The target is alpha-ribazole phosphatase.

Target sequence: MEVIFVRHTTPKIQKGICYGQTDLDVTSSFSEEVKIILEKEDFSNSDIVFYSSPLLRCKKLAYKISKNVIFDERLKELNFGDWEVQNWNDINKEDLNTWMQDFVNVKVPNGESFIDLHARTVEFLSEIIKKKHQKIVIITHAGVIRSLHSFINNIPLEKSFNLKLNYGDVLKINYP

Starting binder sequence: MDYLEILLMALDMTDEEFVEYMEENGLDESDGDKLTATLTFVAGDGEEDEEDNAIITDEEFEKLWNKLQKAYEVLFENQQ

A model of the two together, with the target as the first chain:
């Protein structure tokens, strides 16, 4: 099965602000970013099944790519809990350092750990594999892409951030 | 360990100086992975402003990311 990940476009928020599941809108550059994404891959093949995070920045992109999109809550970004919409520089340094020592297993206060996100995204992919599609597109977030890329390629989660991702990146993986 | 502070200090180092810094302070591949993750989290995944509050600019992100990749190649090549 070929799996195509598409990371959403630039979210409408200032740089340096922490966010995950905060339901941010798209920017004025959205149409230009969509045009670039559509040049990276031909999404017109009728054999493709489209899945998306239900968050607005993914939903808006998904509807530019296909008329028939299946939304799944398990494709949402990490829940950053109490840190949502805070500047990274304003987060308590001790809490931040504790989390940075083991971001895989340590939960953000009132949020998720990366292993929590991994569990729900792997559950999603395991269900989809059983449907035996030839080609799927998953429109989602950087954390989800890193999680599933690591799962498919047997990469430890601690190393998942070695995958460099930009807004609107298209990543293609074969899942045997 | 304050990985954000290390990243900010690395901006004023050459690639070779950063490699030496990692060796002298006993930073291993796991620390490199955490530096990369910290860089990714704090660099800001948002709309770029002329006068934004980002801790690390896009230009600084690219510089640090390349420093980390070079450090991986020099220090941890046999473990990749």
């Amino acid at each position: 099965m070929e799996v195509i990940f598409v990371r959403h476009t630039t979210p409408k928020i200032q740089k340096g602000i922490c966010y995950g599941q905060t339901d941010l809108d798209v920017t004025s550059s959205f149409s230009e970013e969509v045009k670039i994404i559509l040049e990276k891959e031909d999404f017109s093949n009728s054999d493709i099944v489209f899945y998306s995070s239900p968050l607005l920045r993914c939903k808006k992109l998904a509807y530019k790519i296909s008329k028939n999109v299946i939304f799944d809550e398990r494709l949402k970004e990490l829940n950053f809990g109490d840190w949502e919409v805070q500047n990274w520089n304003d987060i308590n340094k001790e809490d931040l350092n504790t989390w940075m020592q083991d971001f895989v297993n340590v939960k953000v206060p009132n949020g998720e750990s990366f292993i929590d996100l991994h569990a729900r995204t792997v559950e999603f992919l395991s269900e989809i594999i059983k449907k035996k599609h030839q080609k799927i597109v998953i429109i989602t977030h950087a954390g989800v892409i890193r999680s599933l890329h690591s799962f498919i390629n047997n990469i430890p989660l601690e190393k998942s951030f070695n995958l460099k991702l930009n807004y609107g990146d298209v990543l293609k993986i074969n899942y045997p | 360990m304050d990985y954000l502070e290390i990243l900010l200090m690395a901006l004023d180092m050459t690639d070779e100086e950063f490699v030496e810094y990692m060796e002298e302070n006993g930073l291993d591949e796991s620390d490199g992975d955490k530096l990369t993750a910290t860089l990714t989290f704090v660099a800001g995944d948002g709309e770029e402003d002329e006068e934004d509050n980002a801790i690390i600019t896009d230009e600084e992100f690219e510089k640090l990311w390349n420093k980390l990749q070079k450090a991986y190649e020099v220090l941890f090549e046999n473990q990749q």

All structures and binding outcomes here are computed predictions, and none comes from an assay.

## Trial 1: Position 45

Problem: What does the binder loop substitution D45V do?

Solution: Computed binding is about unchanged, so the starting design remains the running best. Valine still touches the target's Y167 but gives up aspartate's salt bridge to R7 and contact with Y19. Nearby backbone hydrogen bonds also go, and the contacts don't explain why this costs so little.

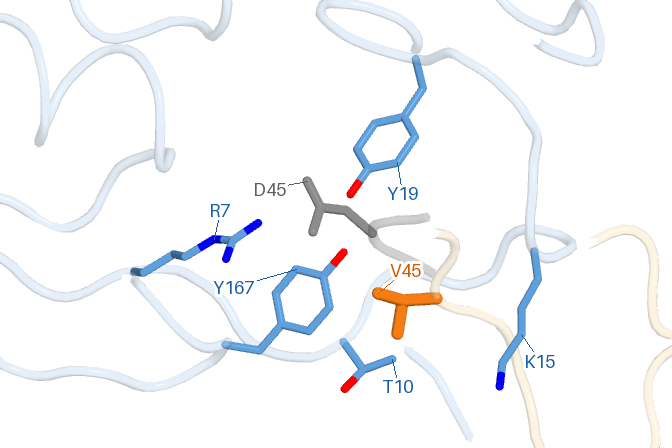
D45V near target R7, Y19 and Y167, with the old side chain gray, the new one orange and target residues blue. In every panel, a dashed line is a polar contact in that particular model; a bond that most other predictions lack is treated as absent in the text.

## Trial 2: Positions 46 and 48

Problem: How do G46L and E48D fare in the same loop?

Solution: The calculation disfavors the pair. L46 meets the target's N166 but loses glycine's backbone hydrogen bond to Y167, while the shorter D48 lets go of target K15. The loop may need glycine's flexibility, though either substitution could be responsible.

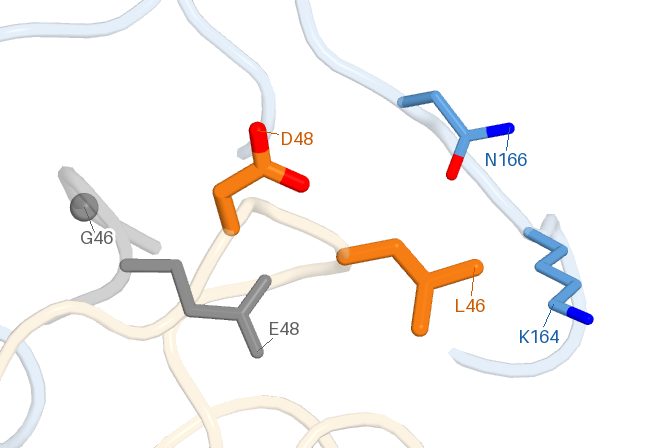
G46L and E48D with target K164 and N166, the old binder overlaid on the new pose.

## Trial 3: Positions 1 and 33

Problem: What about M1H at the binder's N-terminus, with D33Y in helix 3?

Solution: The prediction hardly moves. H1 keeps the backbone hydrogen bond to target Q101. Y33 lies against target E158, K159 and N162, perhaps offsetting the salt bridges that binder D33 and E29 had made to K159.

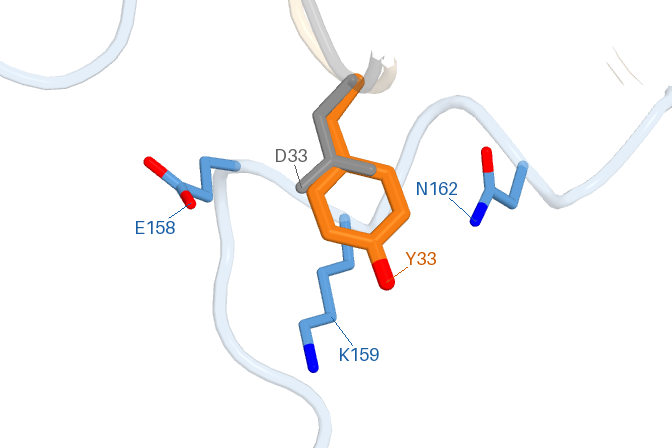
D33Y beside target E158, K159 and N162.

## Trial 4: Positions 42 and 48

Problem: How does the complex respond to V42K in helix 3 and E48F in the loop?

Solution: Computed binding goes down. V42 rested against the target's W88, whereas lysine only grazes it, and F48 merely brushes target K15. Binder F41 also loses its backbone hydrogen bond to W88. A flexible, charged side chain probably suits this aromatic surface poorly, but its effect is not isolated.

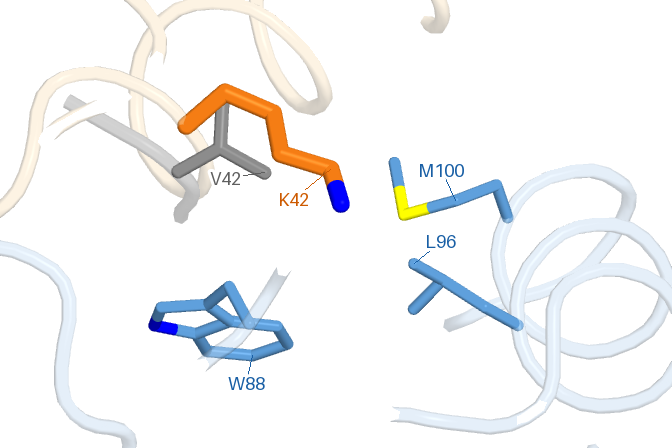
V42K near target W88, L96 and M100.

## Trial 5: Position 50

Problem: What follows from the loop substitution E50S?

Solution: It is predicted to stabilize the complex and joins the running best. E50 had no lasting hold on the target, but serine touches Q14 and hydrogen-bonds to the K15 backbone. The small hydroxyl side chain seems to fit closely enough to outweigh the K15 contacts lost by binder E47 and E48.

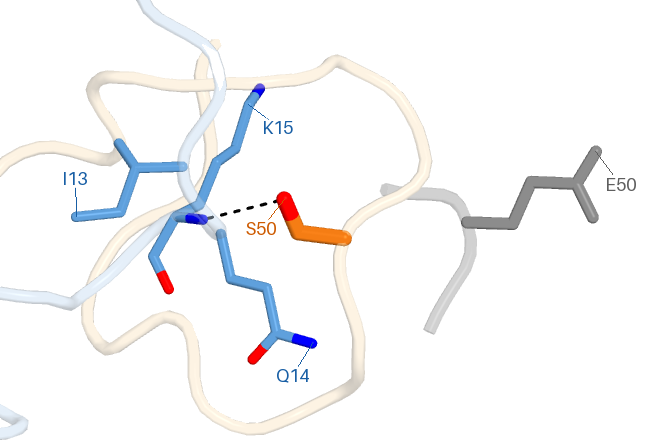
E50S with target I13, Q14 and K15, the old binder overlaid on the new pose.

## Trial 6: Position 37

Problem: What happens with A37E in helix 3?

Solution: Computed binding falls sharply. Both alanine and glutamate sit against the target's F103 and F161, so the partners stay the same. The likely cost is forcing a larger, charged group against nonpolar rings that cannot replace the water around it.

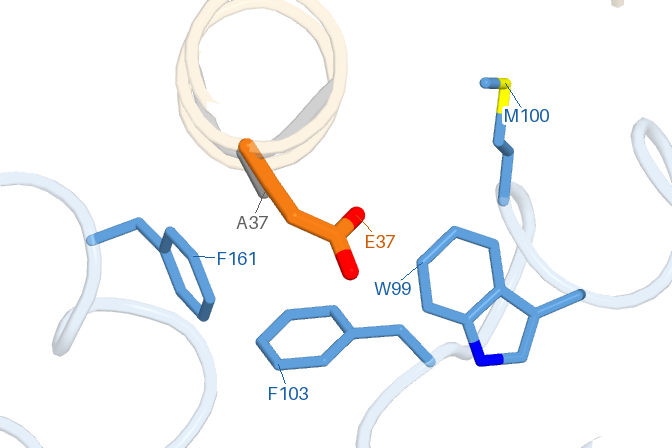
A37E among target W99, M100, F103 and F161.

## Trial 7: Position 74

Problem: What is the effect of V74E in helix 4?

Solution: The calculation is essentially indifferent. Neither side chain engages the target, which probably explains the tolerance, although binder D45 loses a hydrogen bond to target Y167.

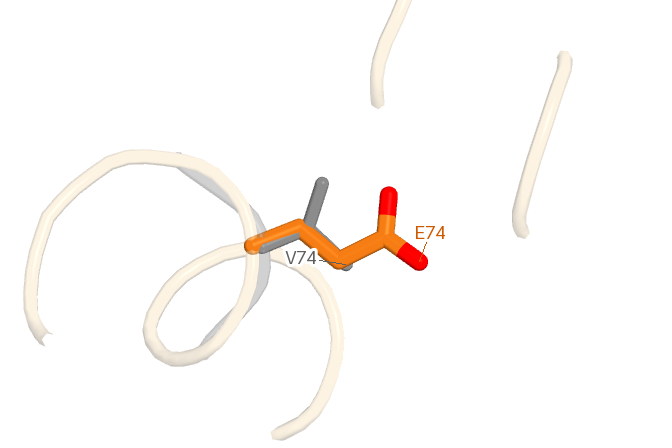
V74E, with no target residue close enough to draw.

## Trial 8: Positions 3 and 41

Problem: How do Y3H in helix 1 and F41M in helix 3 compare with the running best?

Solution: Together they are predicted to destabilize the complex. Y3 lay against target M100 and Q101, while histidine only skims Q101. F41 nestled among target F80, W88, W99, M100, F103 and F161, and methionine reaches all but F80. Both substitutions reduce packing, so either may contribute.

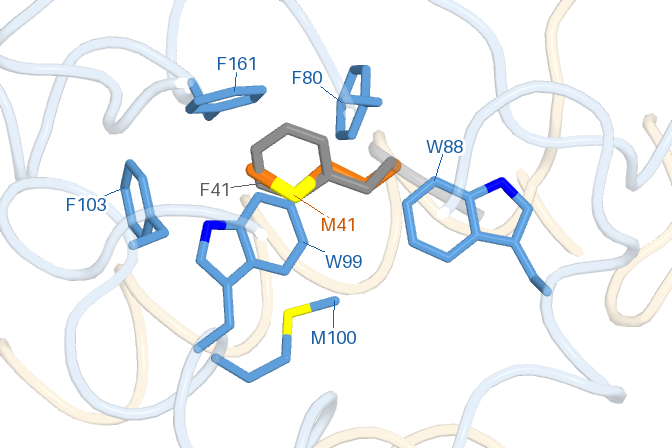
F41M amid target F80, W88, W99, M100, F103 and F161.

## Trial 9: Positions 33 and 34

Problem: What comes of swapping charges in helix 3 with D33K and K34D?

Solution: The swap is strongly disfavored, and the calculation cannot place the binder reliably. Previously, D33 paired with target K159 and K34 hydrogen-bonded to the target's Q101 backbone. Repulsion between K33 and K159 is plausible, but the new contacts are unknown.

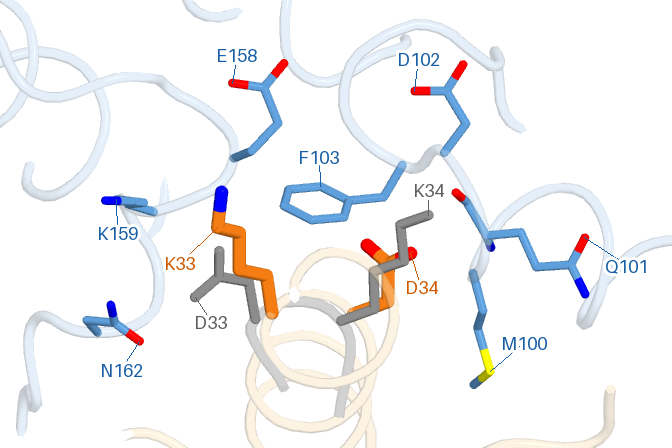
D33K and K34D with target Q101, D102, E158 and K159.

## Trial 10: Positions 41 and 55

Problem: What do F41I in helix 3 and I55V in the loop do?

Solution: The calculation disfavors them. I41 loses target F80, M100 and F103, along with the backbone hydrogen bond to W88. V55 keeps target W88 but loses N89, and binder S50 disengages too. As with methionine, the aromatic pocket seems less well filled, though neither trial changes position 41 alone.

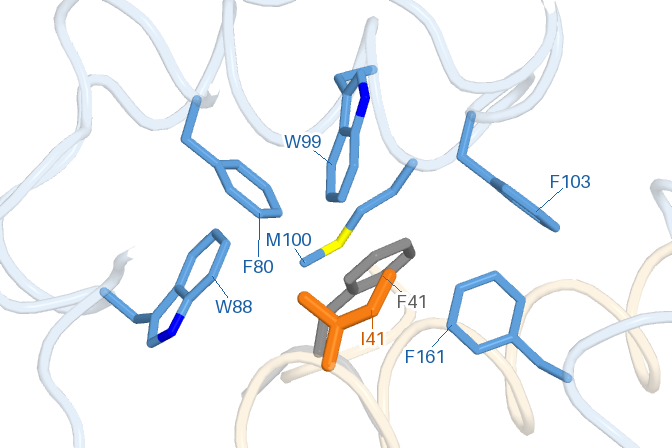
F41I with target F80, W88, W99, M100, F103 and F161.

## Trial 11: Positions 33 and 40

Problem: Where do D33N and T40S, both in helix 3, leave the design?

Solution: Computed binding stays about level, and neither is kept. N33 trades the salt bridge for contact with target E158 and K159. S40 still touches target F161, now joined by binder T36. Together with D33Y, this suggests that the charge at 33 is dispensable.

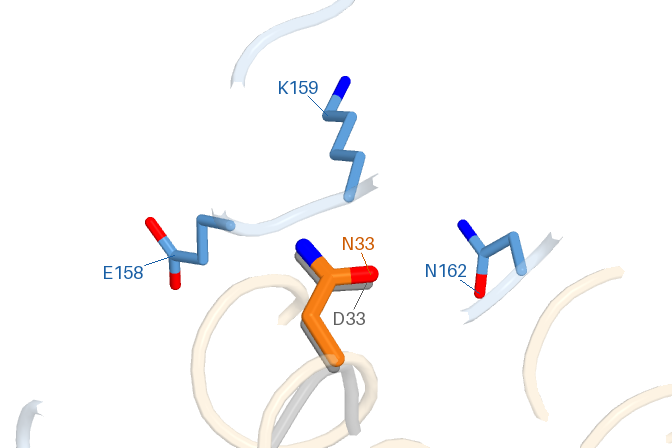
D33N next to target E158, K159 and N162.

## Trial 12: Positions 47 and 61

Problem: What results from E47K in the loop and F61W in helix 4?

Solution: The pair is predicted to destabilize the complex. E47 touched target K12 and T27 and shared a backbone hydrogen bond with I13, but lysine makes only glancing contacts, perhaps repelled by the target's lysines. W61 keeps phenylalanine's contact with target K164, yet may still share the blame.

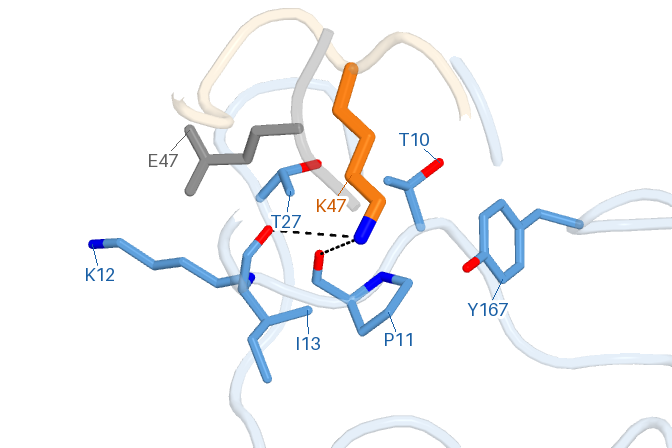
E47K near target K12, I13 and T27.

## Trial 13: Position 61

Problem: How does F61I fare in helix 4?

Solution: Computed binding goes down steeply. Isoleucine loses the contact with target K164, and binder A54 slips off target K15. A flat ring can probably support lysine's long side chain and positive charge in a way that a shorter, branched group cannot.

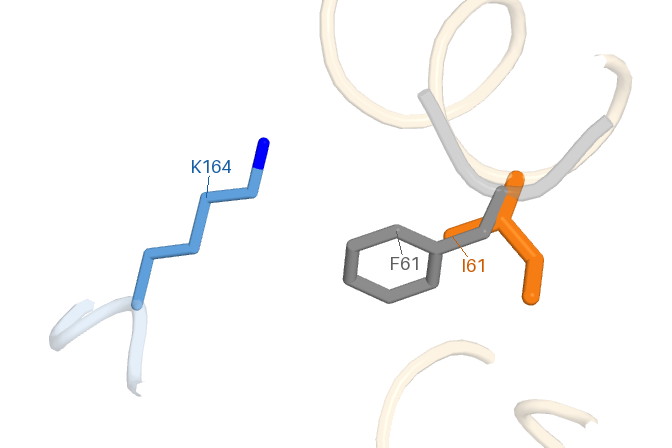
F61I beside target K164.

## Trial 14: Positions 33 and 46

Problem: What about D33Q in helix 3 with G46W in the loop?

Solution: The calculation heavily disfavors the combination. Q33 swaps the salt bridge for contact with target K159 and a hydrogen bond to N162. W46 meets target K15, but backbone hydrogen bonds from the loop to Y167 and I13 disappear. Since position 33 tolerates other neutral residues, the bulky tryptophan is the likelier cause.

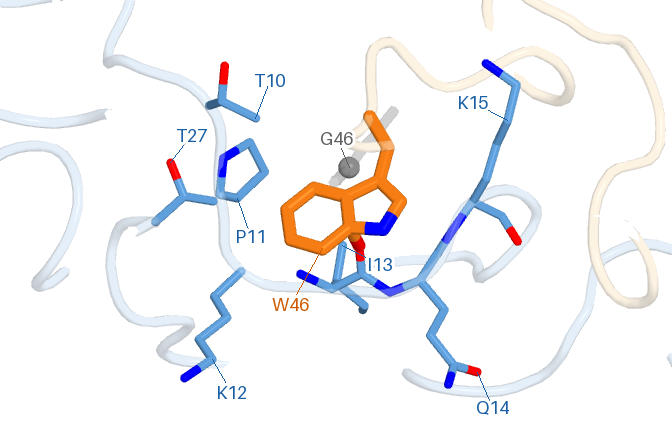
G46W near target I13, Q14 and K15.

## Trial 15: Positions 44 and 45

Problem: What happens with the loop substitutions G44E and D45G?

Solution: Computed binding goes up, and both join the running best. G44 only brushed the target, whereas E44 takes over D45's salt bridge to target R7 and hydrogen-bonds to Y19 and Y167. G45 bonds to Y167 through its backbone, and G46 replaces E47 as the backbone partner of target I13. The pair seems to position the acid better.

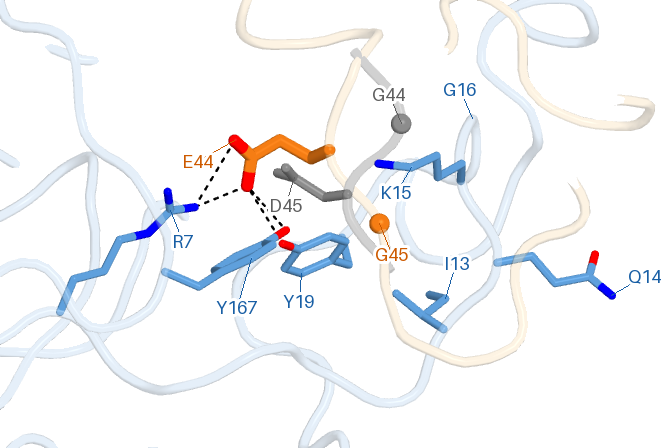
G44E and D45G with target R7, I13, Y19 and Y167.

## What the target wants

The best design overall carries G44E, D45G and E50S, and its interface is predicted with confidence.

Final binder sequence: MDYLEILLMALDMTDEEFVEYMEENGLDESDGDKLTATLTFVAEGGEEDSEDNAIITDEEFEKLWNKLQKAYEVLFENQQ

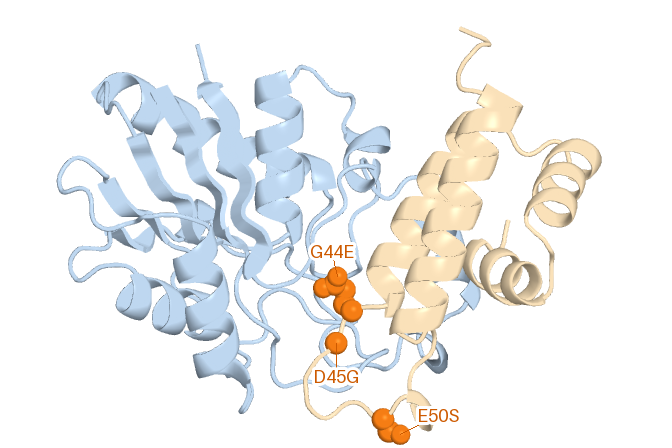
The final complex, with the target pale blue, the binder pale orange and side chains that differ from the start as orange spheres.

The predictions favor a nonpolar face on binder helix 3: a small A37 against target F103 and F161, an aromatic F41 in the pocket lined by F80, W88 and W99, and V42 against W88. They also favor a ring at binder position 61, against target K164.

In the binder's loop, they favor an acid at 44 reaching target R7, Y19 and Y167, followed by glycines at 45 and 46. Serine is preferred to glutamate at 50, although its earlier contacts are absent from the final model. Binder position 33 appears to accept neutral polar residues.

The clearest things to avoid are glutamate at 37 and isoleucine at 61. Paired substitutions also argue against bulk at 46, lysine at 42 or 47, nonaromatic residues at 41, and reversed charges at 33 and 34.